# Exploring a minibinder's interface with DivK

A valine in a loop of DivK, the polar-differentiation response regulator from Betaproteobacteria, offers its backbone for hydrogen bonding to a partner. Beside it runs a helix with leucines along its middle, arginines near one end and tyrosines at the other. This surface is the target for a minibinder of 73 residues. All structures and binding effects described here are computed predictions, not measurements.

Target sequence: MGRRLLLVEDDERSRRLLVDVLGYYGFEVVSVGSGEEAIEVARRSLPDAALLDIQLPGISGFEVLAALRSMQGTDRLPILAVTASVMHEERARILEAGFDAYVPKPVNIRELTELLQRLLPESGPHDRG

Starting binder: PNLPPPTPESERATEELRRELRQLFPLPGSAESQRALSRATRDFAVAEENGSPIEEEVYQNLIRAIIRIAEEQ

Predicted complex (target, then binder):
């Protein structure tokens, strides 16, 4: 229940693969191919976290970030930037813009799932008396 | 003009998909995992090139091969 992800990725094959790989690790992924669609989906139902490709056709991942942060209830929503760029200055810009983390491409699946688990509450409660 | 499989065209489609996968996921792994990935990638690319609907098993083999490599890291 608390593991719904919004994935914004314009490449259809990459989007499909990421959805199914993340689904294997127990995430419920809603995916869209554009920033405009991402904003519309989030307006109807907020995810537990968002993964935004920075380089989108149309509005960029930075513009999507700004739009999501303007919505009610998003102050603590984890929003991660996905980028092929690893340059130091771009990483600093991403974090300064208000992304909670960045995820380099190629996407290390183990590192991504561990990061999401740290940013999201554990979905399987245990030992509770 | 298109050639019948296995053809230069089907080999090109396979290599293009392999390149796309490497851009999306880091995919080093054991020799056995690499062979499984290579086979799944070829099967998927050939099915796409032939215009056939991708059978679920073909797609799931690709997903399993990717996950296997990820779990070896």

In the starting model, L24 on the binder's first helix nestles against target S14, L17 and L18, while its backbone bonds to that of the loop valine, target V107. Binder F25 and P26 continue the contact from the following loop, and the binder's third helix lies along the target helix.

Each round makes one or more replacements in the parent sequence, meaning the best design so far, and is judged against it. Replacements always refer to binder positions.

## Round 1: F44R/Y59M/E71Y

With F44R/Y59M/E71Y in place, predicted binding falls sharply. In the parent sequence, Y59 on the third helix lies against target R16, L17 and D20 and hydrogen-bonds to D20 and the R16 backbone. Binder E71 bonds to target Y25, while F44 on the second helix only grazes target R13.

The variant cannot be placed reliably on the target, so its contacts are unknown. Methionine lacks tyrosine's ring and hydroxyl, which makes Y59M a plausible cause, but the three replacements cannot be separated.

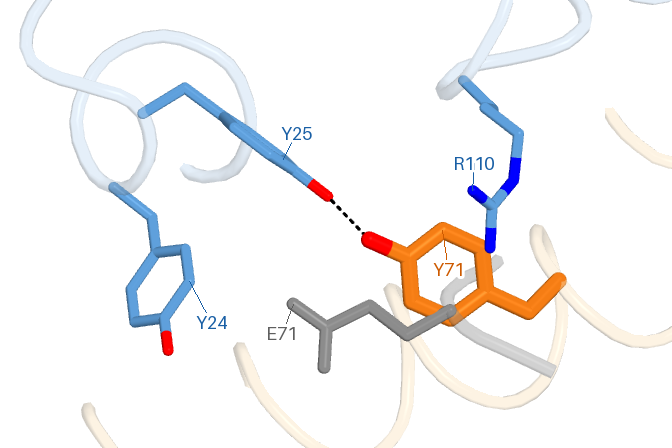
E71Y near target Y24, Y25 and R110, with the old side chain in gray, the new one in orange and target residues in blue. Throughout, dashed lines are the polar contacts of just the one model drawn; the description keeps to bonds found in a majority of the models.

## Round 2: F25Q

The predicted outcome of F25Q for engagement of the target is a large loss. From the binder's loop, phenylalanine reaches a hydrophobic patch formed by target L17, L18 and I109. Glutamine rests against target N108 instead, and neighboring binder L24 loses its backbone bond to target V107. The ring probably both covers the patch and steadies the nearby backbone, tasks for which a polar amide is poorly suited.

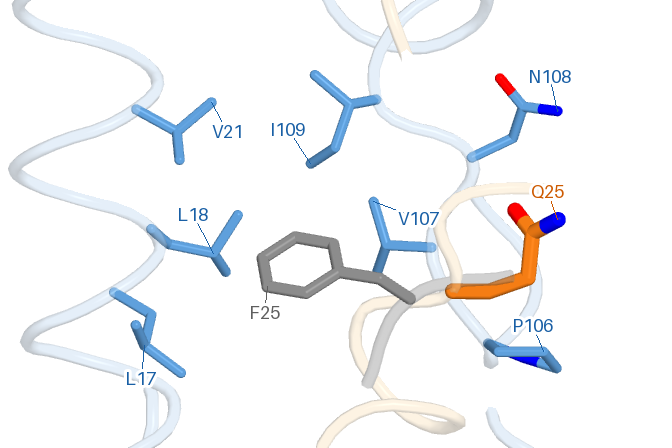
F25Q with target L17, L18, V21 and the stretch from P106 to I109.

## Round 3: E20N/L24S/I67L

Provided E20N/L24S/I67L is present, the binder's hold on the target is expected to loosen. On the first helix, neutral N20 gives up the salt bridge to target R13. Binder S24 hydrogen-bonds to target S14 but loses leucine's contact with target L17 and L18. On the third helix, L67 adds contact with target V21. The lost charge pairing and nonpolar burial may outweigh the gains, though no single replacement can be blamed.

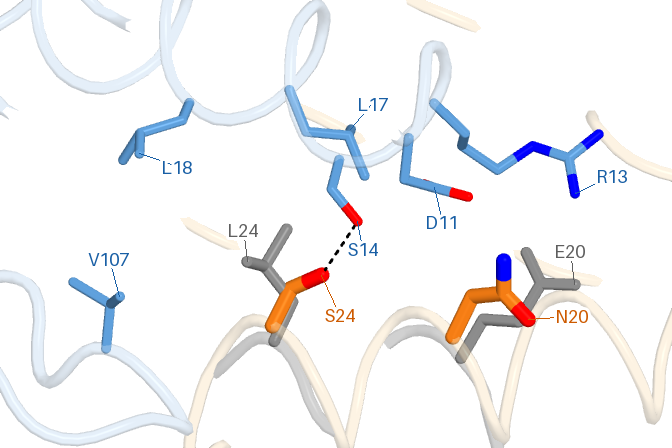
L24S and E20N with target D11, R13, S14, L17, L18 and V107.

## Round 4: L24Y/F44L/Q73H

After L24Y/F44L/Q73H, the binder is predicted to bind far more loosely. Binder Y24 reaches target E9 and K105, hydrogen-bonding to E9, but no longer covers target L17. Binder L44 remains marginal to the interface, and the terminal H73 loses the backbone bond to target R110. Tyrosine may be too bulky for leucine's place, although the accompanying replacements leave that uncertain.

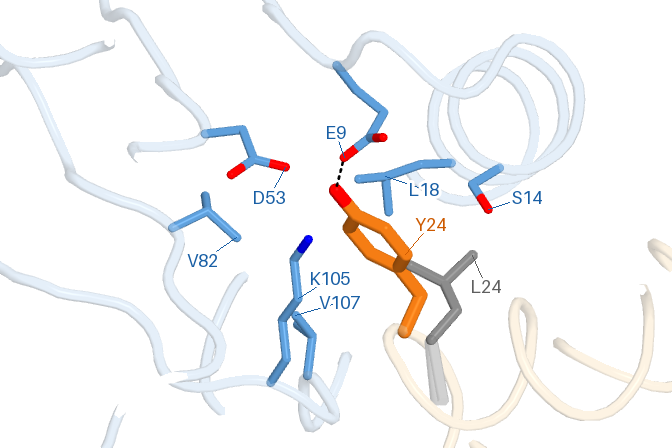
L24Y among target E9, S14, L18, K105 and V107.

## Round 5: I67M

With I67M in place, computed binding drops steeply. Isoleucine on the third helix leans against target Y24 and Y25. Methionine keeps both and adds target V21, so the contacts do not explain the loss. One possibility is that its flexible chain costs more to immobilize than compact isoleucine does.

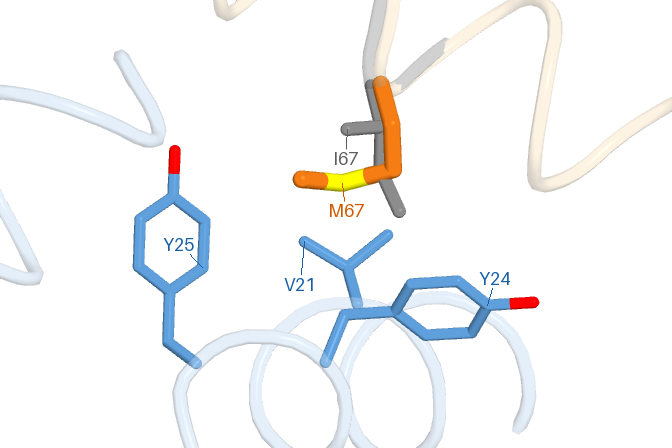
I67M beside target V21, Y24 and Y25.

## Round 6: L24A

For engagement of the target, the modelled outcome of L24A is a large loss. Alanine preserves the backbone bond to target V107, but its methyl group falls short of target S14, L17 and L18. Because this replacement comes alone, it suggests that the backbone bond is not enough and that side-chain packing at this end of the first helix matters in its own right.

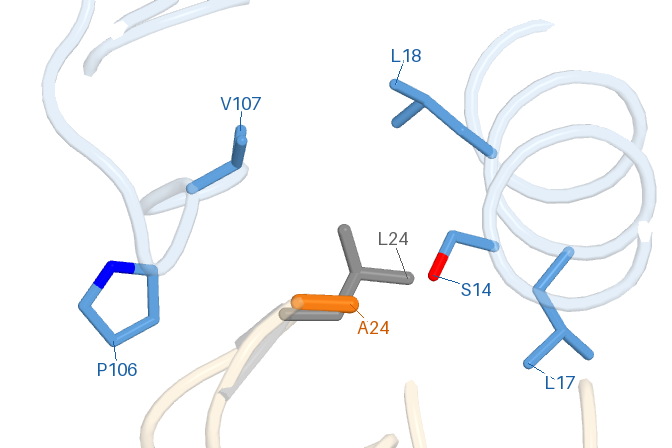
L24A with target S14, L17, L18, P106 and V107.

## Round 7: Q23Y

Provided Q23Y is present, the binder's hold is predicted to loosen. Glutamine on the first helix only brushes target K105 and P106, whereas tyrosine settles against target A84 and K105. The added contact does not account for the decline, and it shows that touching more of the target need not improve a design.

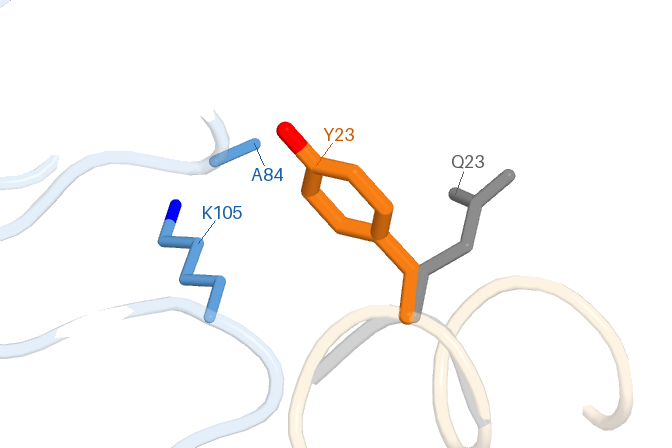
Q23Y next to target A84 and K105.

## Round 8: L24V

After L24V, the binder is expected to bind about as before, and the parent sequence keeps leucine. Valine retains contact with target S14 and the backbone bond to target V107, while letting go of target L17 and L18. Nearby, binder L21 now meets target L17, and binder F25 meets target V21, although binder Y59 slips off target L17. A branched nonpolar side chain, helped by its neighbors, seems to suffice where alanine does not.

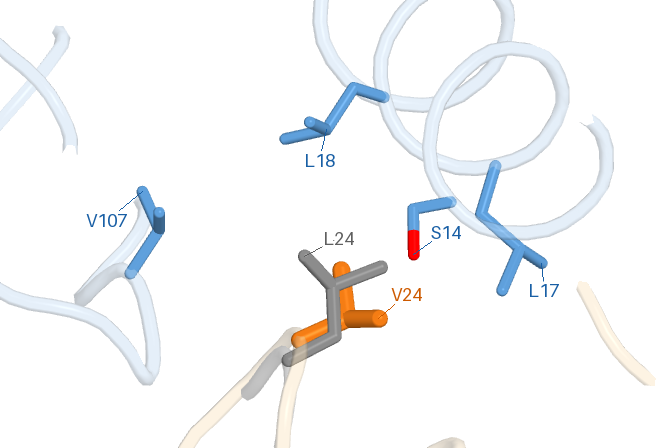
L24V with target S14, L17, L18 and V107.

## Round 9: Q73W

The computed outcome of Q73W is a loss of engagement. The binder's last residue keeps its backbone hydrogen bond to target R110, and tryptophan finds no further steady partner. The contacts offer no explanation, though a large ring left unburied would bring little benefit.

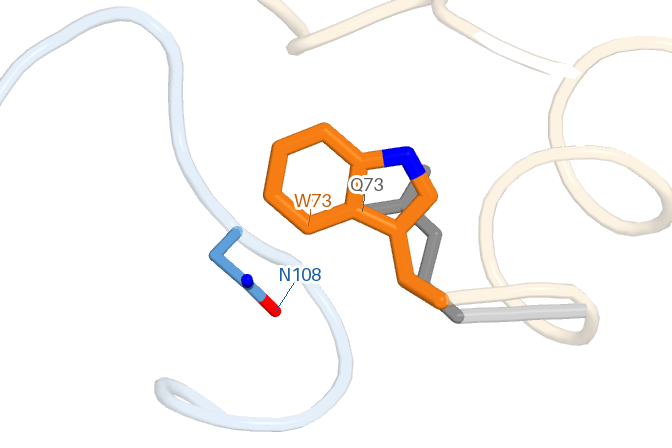
Q73W near target N108.

## Round 10: A70L

With A70L in place, predicted binding rises. Alanine on the third helix touches target I109, while the longer leucine lies against target Y25. Binder F25 shifts from target I109 to V21, and binder E20 gains hydrogen bonds to target S14. Leucine's larger nonpolar surface plausibly suits the tyrosine ring, though the adjustments elsewhere may contribute. A70L enters the parent sequence.

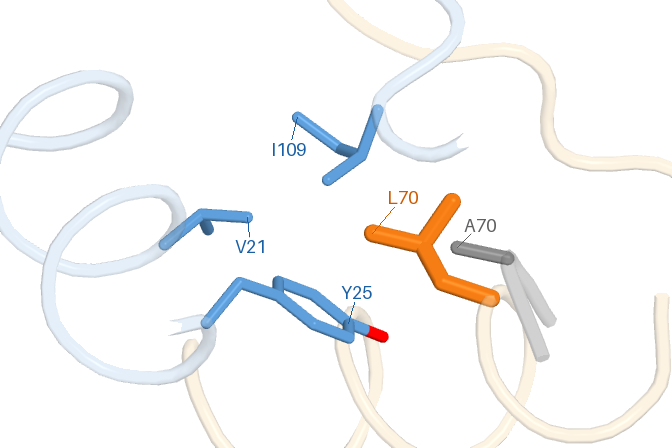
A70L with target V21, Y25 and I109.

## Round 11: P28D/E48I/E71D

The predicted outcome of P28D/E48I/E71D for engagement of the target is an improvement. Binder loop position 28 has no lasting target contact before or after. On the second helix, I48 gives up a salt bridge to target R13. On the third, the shorter D71 keeps the hydrogen bond to target Y25 but no longer rests against it.

Contacts are lost here, so they leave the gain unexplained, and no one replacement can take the credit. All three are carried forward.

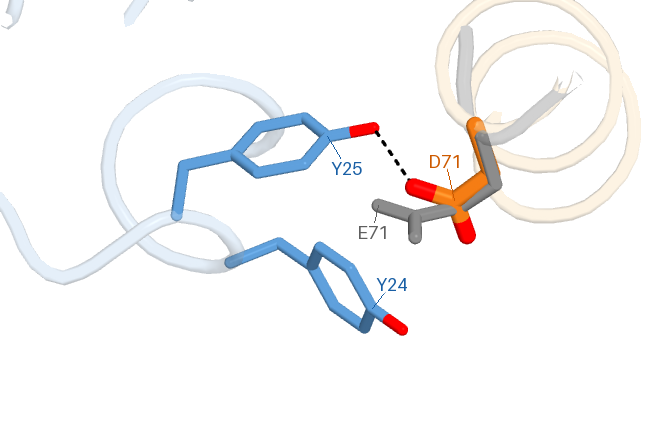
E71D beside target Y24 and Y25.

## Round 12: D71T

Provided D71T is present, the binder's hold is expected to stay about level. Threonine only skims target Y24 and Y25, losing aspartate's hydrogen bond to Y25. That bond may be worth little on balance, as often happens where water can supply an alternative partner. The parent sequence retains D71.

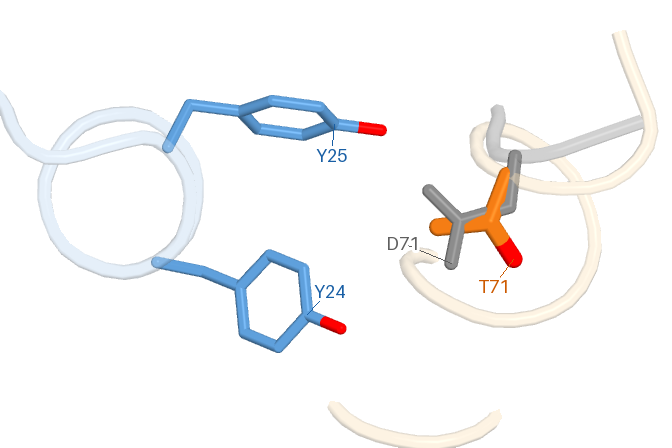
D71T beside target Y24 and Y25.

## Round 13: L70A

After L70A, the binder is predicted to bind more loosely. Restoring alanine leaves only glancing contact with target Y25 and R110. Binder F25 returns to target I109, while binder L21 parts from target L17 and binder E56 loses a salt bridge to target R16. This reversal supports the value of a larger nonpolar side chain at position 70 in a second sequence background, and L70 stays.

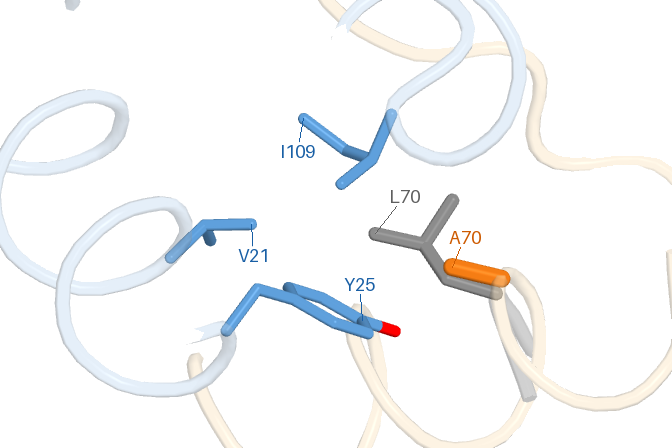
L70A with target V21, Y25 and I109.

## Round 14: L21F

With L21F in place, modelled binding stays roughly level. Either side chain reaches from the first helix to target L17, and the larger ring gains no new partner. Binder P26 also loses contact with target V107. Leucine apparently supplies as much hydrophobic surface as this position can use, and it is retained.

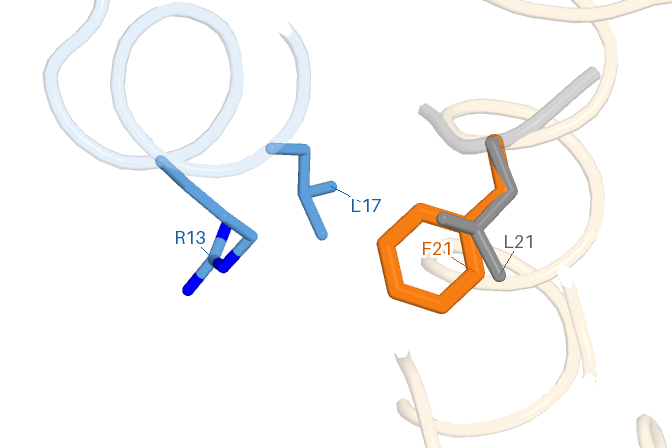
L21F near target R13 and L17.

## Round 15: L24E

The expected outcome of L24E is a loss of engagement. Glutamate keeps the backbone bond to target V107, hydrogen-bonds to target S14 and forms a salt bridge with target K105. However, it leaves target L17 and L18 and brings its negative charge close to target E9. The new polar contacts probably cannot repay the lost hydrophobic packing and the repulsion, so the parent sequence is unchanged.

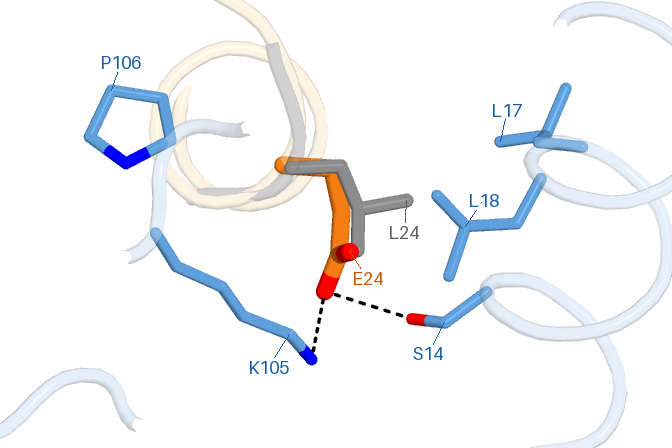
L24E among target S14, L17, L18, K105 and P106.

## Round 16: P26I

Provided P26I is present, the binder's hold on the target is predicted to tighten. Isoleucine keeps the binder loop against target P106, V107 and N108 and adds a backbone-to-backbone hydrogen bond with V107. Proline has no amide hydrogen to donate, so replacing it plausibly allows this pairing.

Farther away, binder L70 gains contact with target V21 and I109, and binder D71 bonds to target Y24. P26I joins the parent sequence.

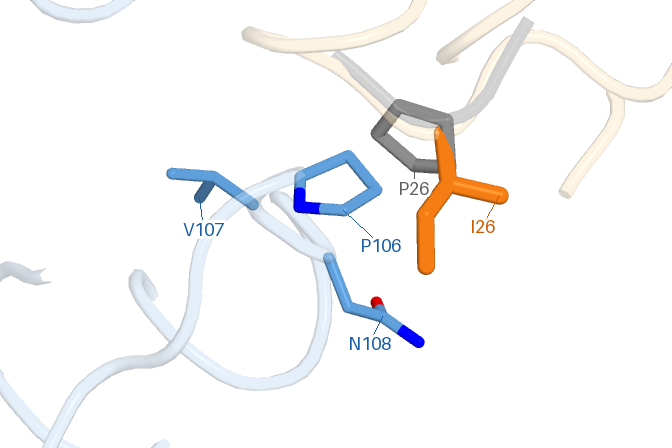
P26I alongside target P106, V107 and N108.

## Round 17: I63L

After I63L, the binder is expected to bind much as before. Both isomers sit against target D20 from the third helix. Binder L21 loses contact with target L17, and binder Y59 loses its bond to the target R16 backbone, without evident cost. Side-chain branching seems to matter little here, and I63 remains.

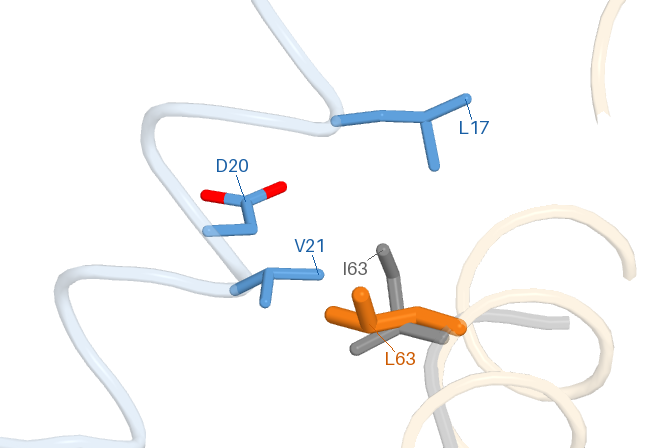
I63L with target L17, D20 and V21.

## Round 18: I63K

With I63K in place, predicted binding stays about level. Lysine lies against target D20 but forms no salt bridge despite their opposite charges. Binder L21 and Y59 lose the same contacts as with I63L, while binder I66 gains target L17. Position 63 appears tolerant, perhaps because it is partly exposed to solvent, and the parent sequence keeps isoleucine.

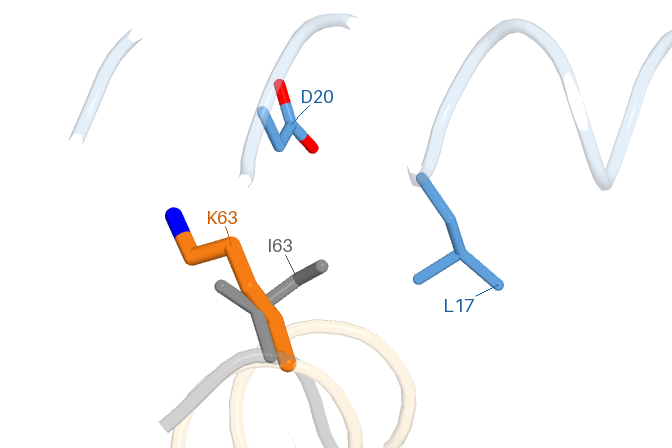
I63K with target L17 and D20.

## The resulting design: P26I/P28D/E48I/A70L/E71D

The best design is the parent sequence established in round 16, which is predicted to bind far better than the starting binder.

Final binder: PNLPPPTPESERATEELRRELRQLFILDGSAESQRALSRATRDFAVAIENGSPIEEEVYQNLIRAIIRILDEQ

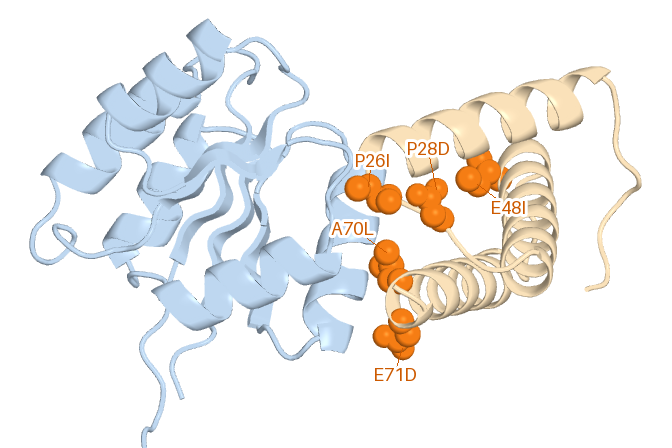
The final complex, with the target in pale blue, the binder in pale orange and the side chains that differ from the start as orange spheres.

## What DivK wants from a binder

The predictions favor a nonpolar segment at binder positions 24 to 26 that also pairs its backbone with target V107. Position 24 suits a medium, branched side chain such as leucine or valine. Position 25 favors phenylalanine over target L17, L18 and V21, and position 26 does better with isoleucine, whose backbone amide is free, than with proline.

On the binder's third helix, the models favor isoleucine at 67 against target Y24 and leucine at 70 against target V21, Y25 and I109. The best design also keeps binder Y59 bonded to target D20 and binder E20 paired with target R13, although neither is tested alone. Binder positions 21, 63 and 71 tolerate the single replacements tried.

The predictions argue against alanine or glutamate at binder position 24, glutamine at 25, methionine at 67, alanine at 70, and the large aromatics tried at 23 and 73. Above all, they favor keeping the target's hydrophobic patch covered, even when giving it up would gain a hydrogen bond or a salt bridge.